# Editing a helical minibinder against a DtxR family repressor

The starting design is a 75-residue minibinder that lays three helices against a largely helical surface of its target, a DtxR family iron (metal) dependent repressor from Bacillota.

Target sequence: MLLGESLEDYLETIMVLSEKGDKVRSIDVAKMMGVSKPSVNKAVNNLKDRGLITQEVYGGITLTESGRKMGAMIFHRHTTITRFLIEVLGVSDDVAEKDACRIEHIISAETFTNIEKMIEEKSSES

Starting binder sequence: MVEELLRELRRELDALPEGNPELAFEIKLEYVRVAFTTAAAAGASPESQETYLRMIRGRARRMREKIREYRALQQ

Predicted starting complex, target first:
């Protein structure tokens, strides 16, 4: 992941809290993640600097198109790992979902890229 | 069929009373995961469609389990 685990967690949280198009407040993010308001402000500023969110004068947070794409990449990573566990390794569906959650945040980009290649190769054999 | 499931899950999500915010967040997370998987399945090869459908069903089941837990805590 290009953002690092902490910023990915913030972006995912903002994405979920805003799923109906609702504005997201920094206090909502702080409560949900169990972190201080200053920590949220620091992460929000970083995400703003990267062009992933915008923030209104009164603190409302909104995802940009780039932010939505990056959030989708985070969910794509989870889904791809789950597919790999099921299709390539033959892991049962429920176990694969749980193991994917454990794996997705700790593996390297290189490992993920090779996972994608293996899924693509297996699909081609069929 | 998958679009119908997503609409059902949306209605279930929208019908939740106010309650435990952490569990409400977990329910929303599962819904977002179903929605994303549904979109990914639309672009997938026919071979991959079966796996996506299994994942969608499993995620929907997990979401509904969390909804039951959520409602039980309100009573």
């Amino acid at each position: 992941m290009l953002l690092g685990e902490s910023l990915e967690d913030y972006l995912e949280t903002i994405m979920v809290l805003s799923e109906k198009g609702d504005k997201v407040r920094s206090i909502d993010v702080a409560k949900m993640m169990g972190v201080s308001k200053p920590s949220v402000n620091k992460a929000v500023n970083n995400l703003k600097d990267r062009g992933l969110i915008t923030q209104e004068v009164y603190g409302g947070i909104t995802l940009t198109e780039s932010g939505r794409k990056m959030g989708a990449m985070i969910f794509h990573r989870h889904t791809t790992i789950t597919r790999f566990l099921i299709e390539v390794l033959g892991v049962s569906d429920d176990v694969a979902e749980k193991d994917a959650c454990r794996i997705e945040h700790i593996i390297s980009a290189e490992t993920f890229t090779n996972i994608e290649k293996m899924i693509e190769e297996k699909s081609s054999e069929s | 069929m998958v679009e119908e499931l997503l609409r059902e899950l949306r209605r279930e999500l929208d019908a939740l009373p106010e309650g435990n915010p952490e569990l409400a967040f977990e329910i929303k997370l599962e819904y977002v995961r179903v929605a994303f998987t549904t979109a990914a399945a639309a672009g997938a090869s026919p071979e991959s469609q079966e796996t996506y459908l299994r994942m969608i069903r499993g995620r929907a089941r997990r979401m509904r389990e969390k909804i039951r837990e959520y409602r039980a805590l309100q009573q």

Every structure here is a prediction, and every outcome is computed rather than measured.

Helix 1 forms salt bridges from R10 to target E19 and from D14 to target K20. Helix 2 sets F25, L29, V32 and F36 on a nonpolar patch that includes target V16, L17, M32 and F75. Helix 3 mixes packing near target T79 with polar contacts to target R83, E87, D93, D94 and E97.

## S48K

S48K ranks far lower than the starting design. S48, in helix 3, hydrogen-bonds to target R83, whereas the lysine mutant cannot be placed reliably on the target. A long, positive side chain beside an arginine plausibly brings repulsion. Serine stays.

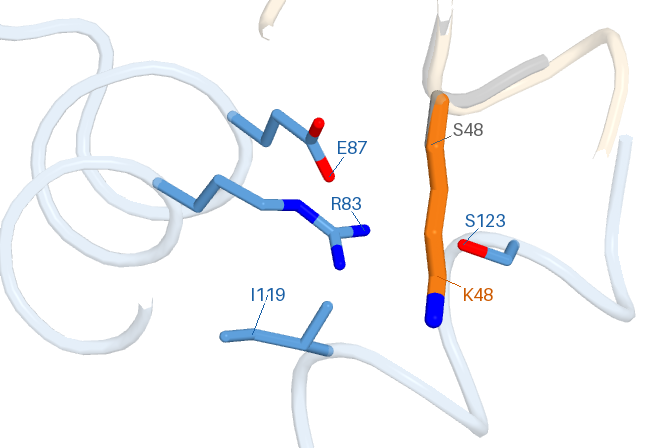
S48K laid onto the earlier pose, with the old side chain gray, the new one orange, and target R83, E87, I119 and S123 blue. Only one of the repeated predictions is pictured each time, with dashes for its possible hydrogen bonds; only those that persist from model to model count as bonds in the text.

## R54E

R54E is predicted to weaken binding greatly. The helix 3 arginine forms a salt bridge with target D93, and with glutamate no dependable pose emerges. Reversing the charge probably turns attraction into repulsion between acids, so R54 is retained.

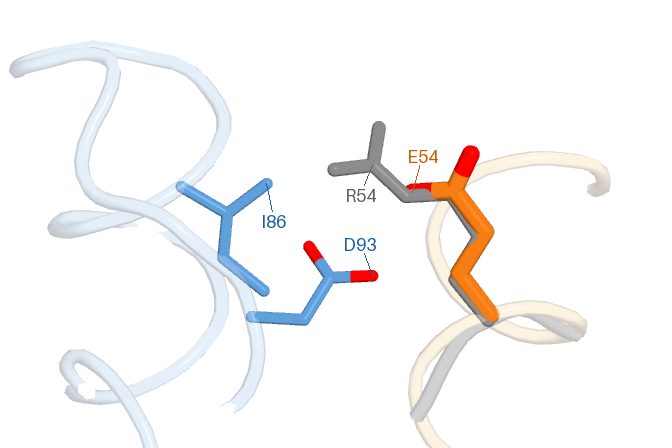
R54E laid onto the earlier pose, beside target I86 and D93.

## A35K

A35K is a predicted gain and becomes the best design so far. Alanine makes no steady contact from this helix 2 position, but lysine reaches target E19 and forms a salt bridge, the likely source of the benefit. Elsewhere, binder Y31 settles against target E19 and binder S48 hydrogen-bonds to target S123. Target K20 loses both its salt bridge with binder D14 and its unfavorable closeness to binder R10.

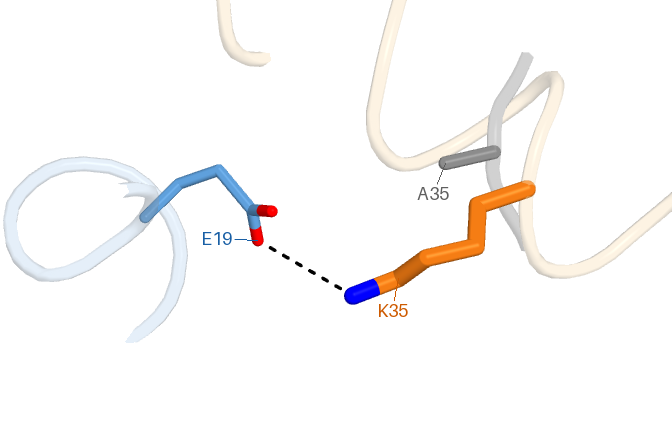
A35K with target E19.

## N20S

The N20S mutant ranks about level with the best design so far and is not kept. Neither asparagine nor serine makes a lasting target contact from this binder loop, which fits the lack of change.

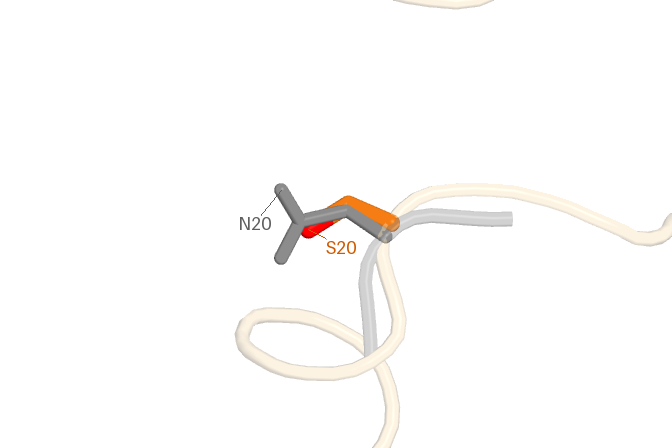
N20S, with no target residue near enough to draw.

## M55A

M55A is a large predicted loss. The methionine in helix 3 rests against target T79 and T82, and the alanine mutant has no trustworthy placement. A methyl group probably cannot fill the space occupied by the long nonpolar side chain. Methionine stays.

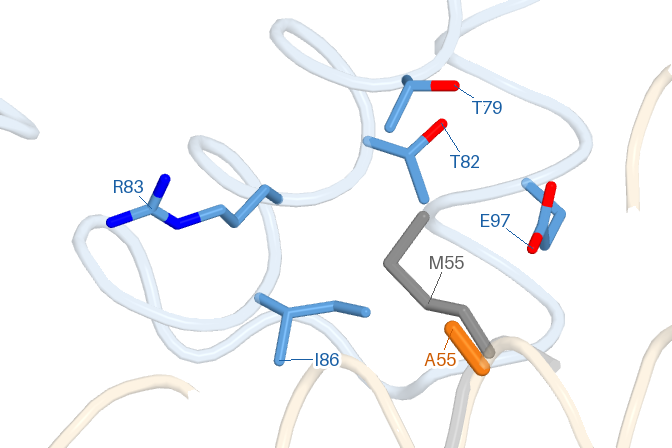
M55A laid onto the earlier pose, among target T79, T82, R83, I86 and E97.

## D14S and F25N

Together, D14S and F25N are predicted to be severely damaging, and both are dropped. In helix 1, D14 by now only grazes target K20, and serine makes no steady contact. In helix 2, F25 covers target T13, V16, L17 and M32, whereas asparagine keeps only M32. A small polar amide suits this hydrophobic patch poorly and may explain the loss, but neither edit is tested alone.

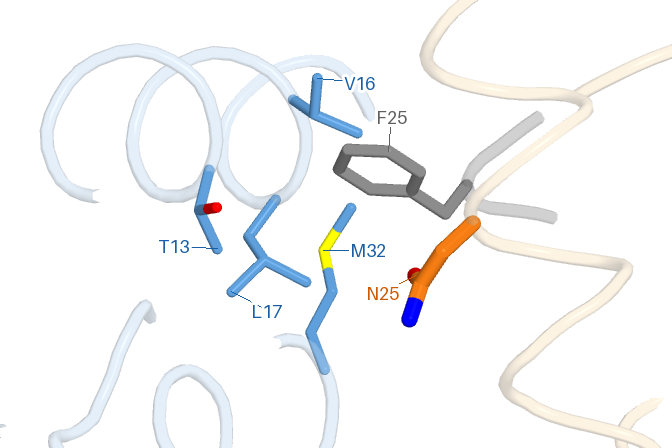
F25N with target T13, V16, L17 and M32.

## Y52E

Y52E is predicted to be tolerated, with no real gain. The helix 3 tyrosine lies against target T79 and R83 and hydrogen-bonds to the latter. Glutamate gives up T79 but stays against R83 and forms a salt bridge with it, while binder R59 gains a hydrogen bond to target T79. These changes appear to balance, and Y52 remains.

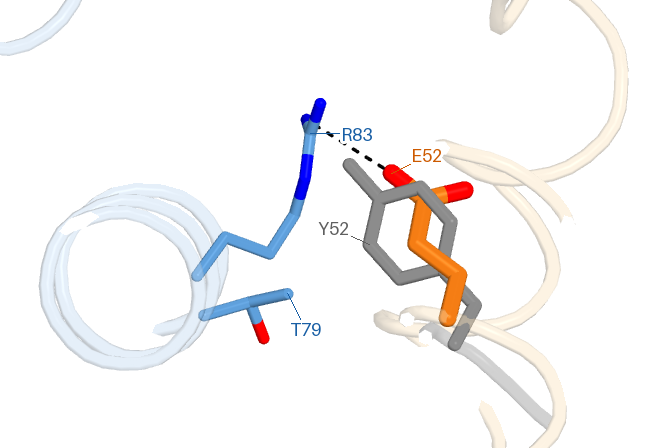
Y52E with target T79 and R83.

## R61L

R61L leaves the ranking essentially unchanged and is not carried forward. In the best design so far, this helix 3 arginine only brushes target D94, and leucine has no stable partner. There seems to be little to lose here.

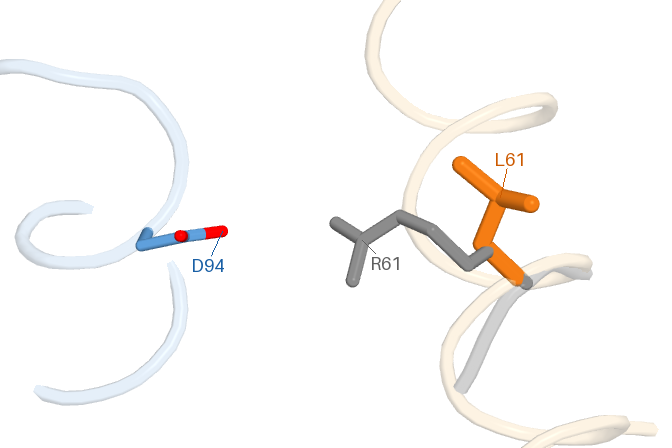
R61L with target D94.

## E22Y

E22Y is predicted to strengthen binding, and it joins A35K in the best design so far. Glutamate, at the start of helix 2, hardly reaches target M32, while tyrosine lies against target K31 and M32. An aromatic ring likely makes a better partner for methionine and the hydrocarbon stem of lysine.

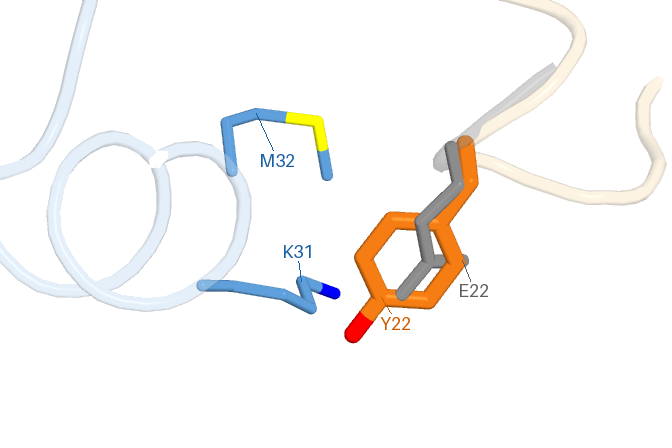
E22Y with target K31 and M32.

## P21E

With P21E, predicted binding is about the same. The binder's loop proline skims target K31 and M32, whereas glutamate forms a salt bridge with the first and leans on the second. The closer contacts do not explain the flat outcome, though exposed salt bridges often add little. The edit is set aside.

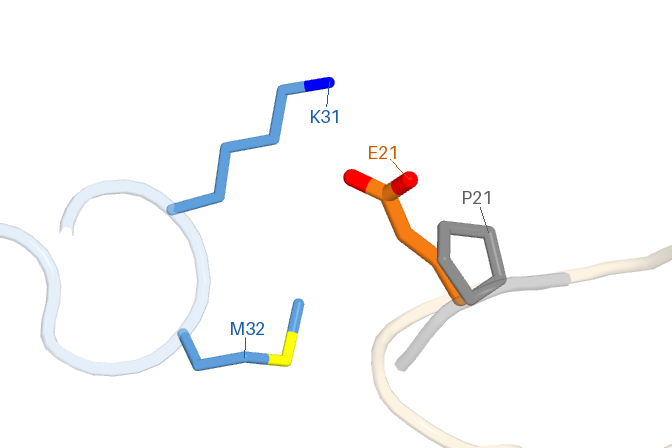
P21E with target K31 and M32.

## K28I

K28I ranks far lower than the best design so far. The helix 2 lysine lies along target K20 and forms a salt bridge with target D22, while isoleucine holds no steady contact. The pose shifts, and binder Y52 leaves target T79. Lysine's reach and charge appear to help position the binder, and K28 is retained.

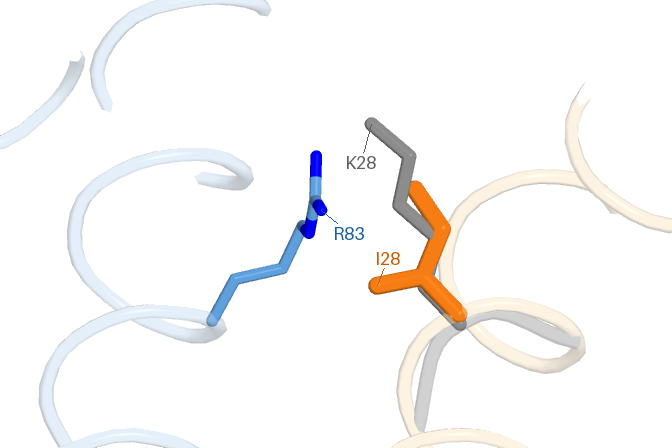
K28I with the old binder laid onto the new pose, near target R83.

## P21S and A24Y

The combination of P21S and A24Y is predicted to be advantageous, and both enter the best design so far. Serine, like proline, makes only glancing contact with target K31 and M32. In helix 2, A24 has no steady partner, but tyrosine hydrogen-bonds to target K20 and D22.

Backbone hydrogen bonds also appear between binder L16 and target K20 and between binder N20 and target K31, although binder E18 nears the like-charged target D22. Tyrosine's reach may help, and removing proline may let the loop adjust, but their contributions cannot be separated.

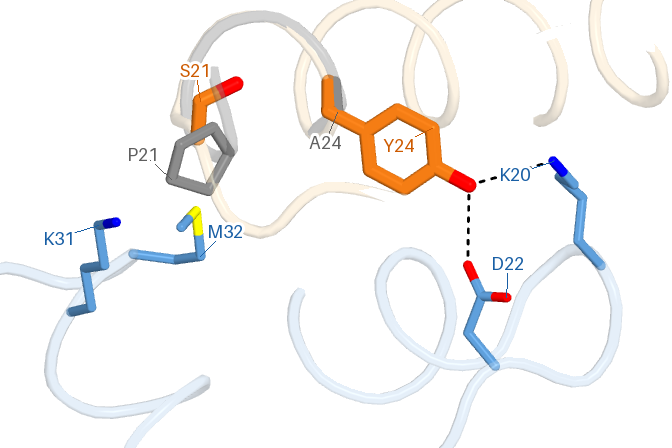
P21S and A24Y with target K20, D22, K31 and M32.

## N20S alongside S21

Tried in the edited loop, N20S is again neutral in the ranking. Binder N20 now has a backbone hydrogen bond to target K31, and serine preserves it, suggesting that the side chain matters little. Asparagine stays.

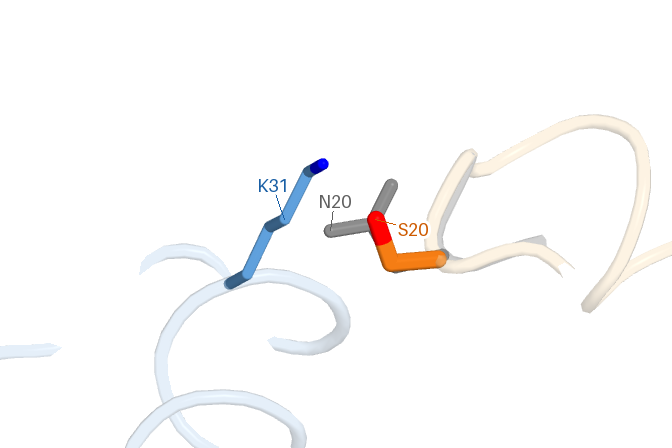
N20S with target K31.

## S48E

S48E is predicted to be tolerated but brings no advantage, so it is not adopted. Serine's hydrogen bond to target R83 becomes a salt bridge, and glutamate also hydrogen-bonds to target S123 while nestling against both. A longer side chain evidently fits, which points to charge rather than size as the trouble with S48K.

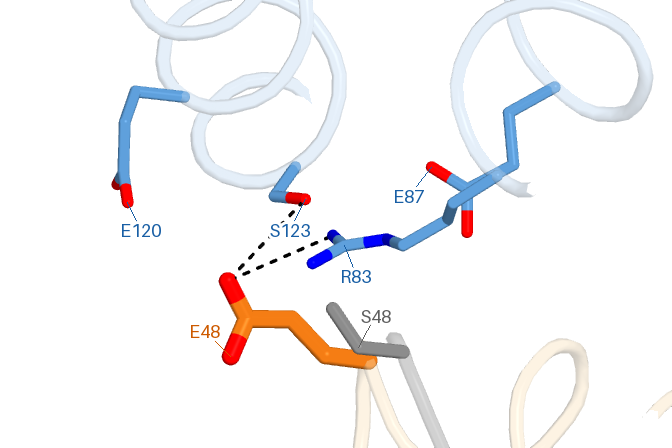
S48E with target R83, E87, E120 and S123.

## R33L and R54N

A heavy predicted loss follows from R33L with R54N, and neither is kept. R33 in helix 2 lies against target F75 and H78, and R54 in helix 3 pairs with target D93. The mutant cannot be positioned with any certainty. Removing that salt bridge could be responsible, in line with R54E, but either edit or both may do the damage.

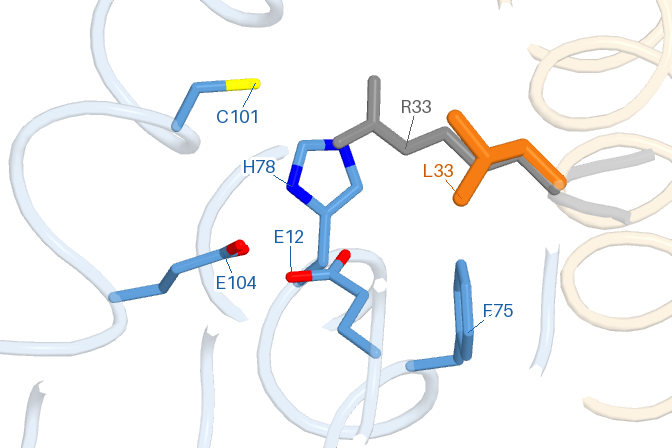
R33L laid onto the earlier pose, among target E12, F75, H78, C101 and E104.

## F36W

F36W ranks lower, so phenylalanine stays. Both rings sit against target M15, A72 and F75 from helix 2, and the contacts therefore do not explain the loss. The larger indole may fit less comfortably.

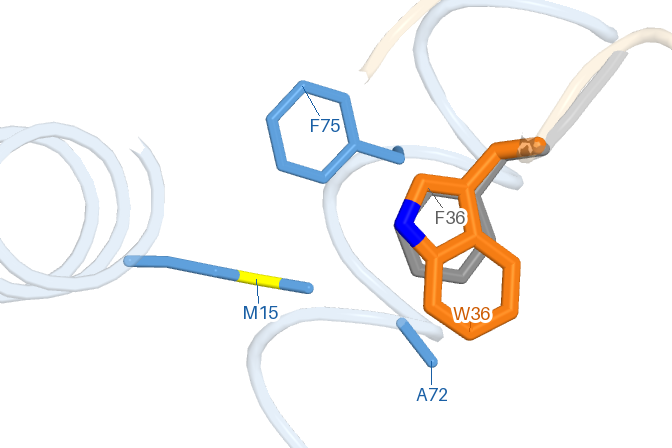
F36W with target M15, A72 and F75.

## The final design

The best design overall carries P21S, E22Y, A24Y and A35K. It ranks far higher than the start, and its interface is predicted with confidence.

Final binder sequence: MVEELLRELRRELDALPEGNSYLYFEIKLEYVRVKFTTAAAAGASPESQETYLRMIRGRARRMREKIREYRALQQ

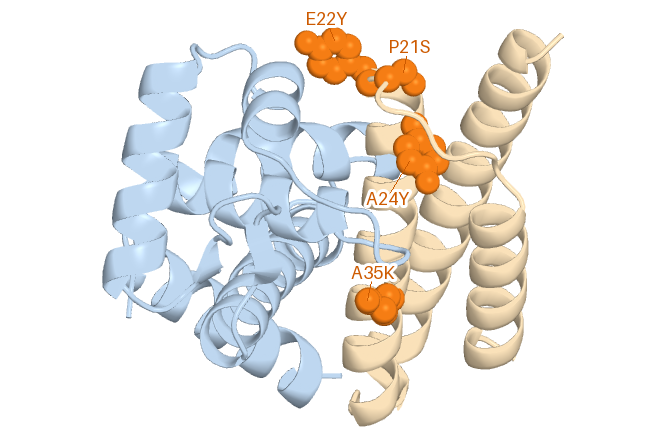
The final complex, with the target pale blue, the binder pale orange and the side chains that differ from the start as orange spheres.

## What this target wants from a binder

The predictions favor nonpolar packing bordered by complementary charges. They prefer a long hydrophobic side chain, methionine, at binder position 55 against target T79 and T82, and phenylalanine over tryptophan at 36 against target F75. Binder F25 probably matters too, though the evidence comes from a paired edit. Positive side chains are favored at binder positions 28, 35 and 54, facing target D22, E19 and D93 respectively.

Near the start of helix 2, the predictions reward an aromatic ring at position 22 against target M32, and the combination of S21 with a Y24 that reaches target K20 and D22. Binder positions 20, 21, 48, 52 and 61 allow some variation, including glutamate at 48 or 52 beside target R83.

The predictions argue against a positive charge at binder position 48, an acid at 54, a short side chain at 55, or a branched hydrophobic residue in place of K28.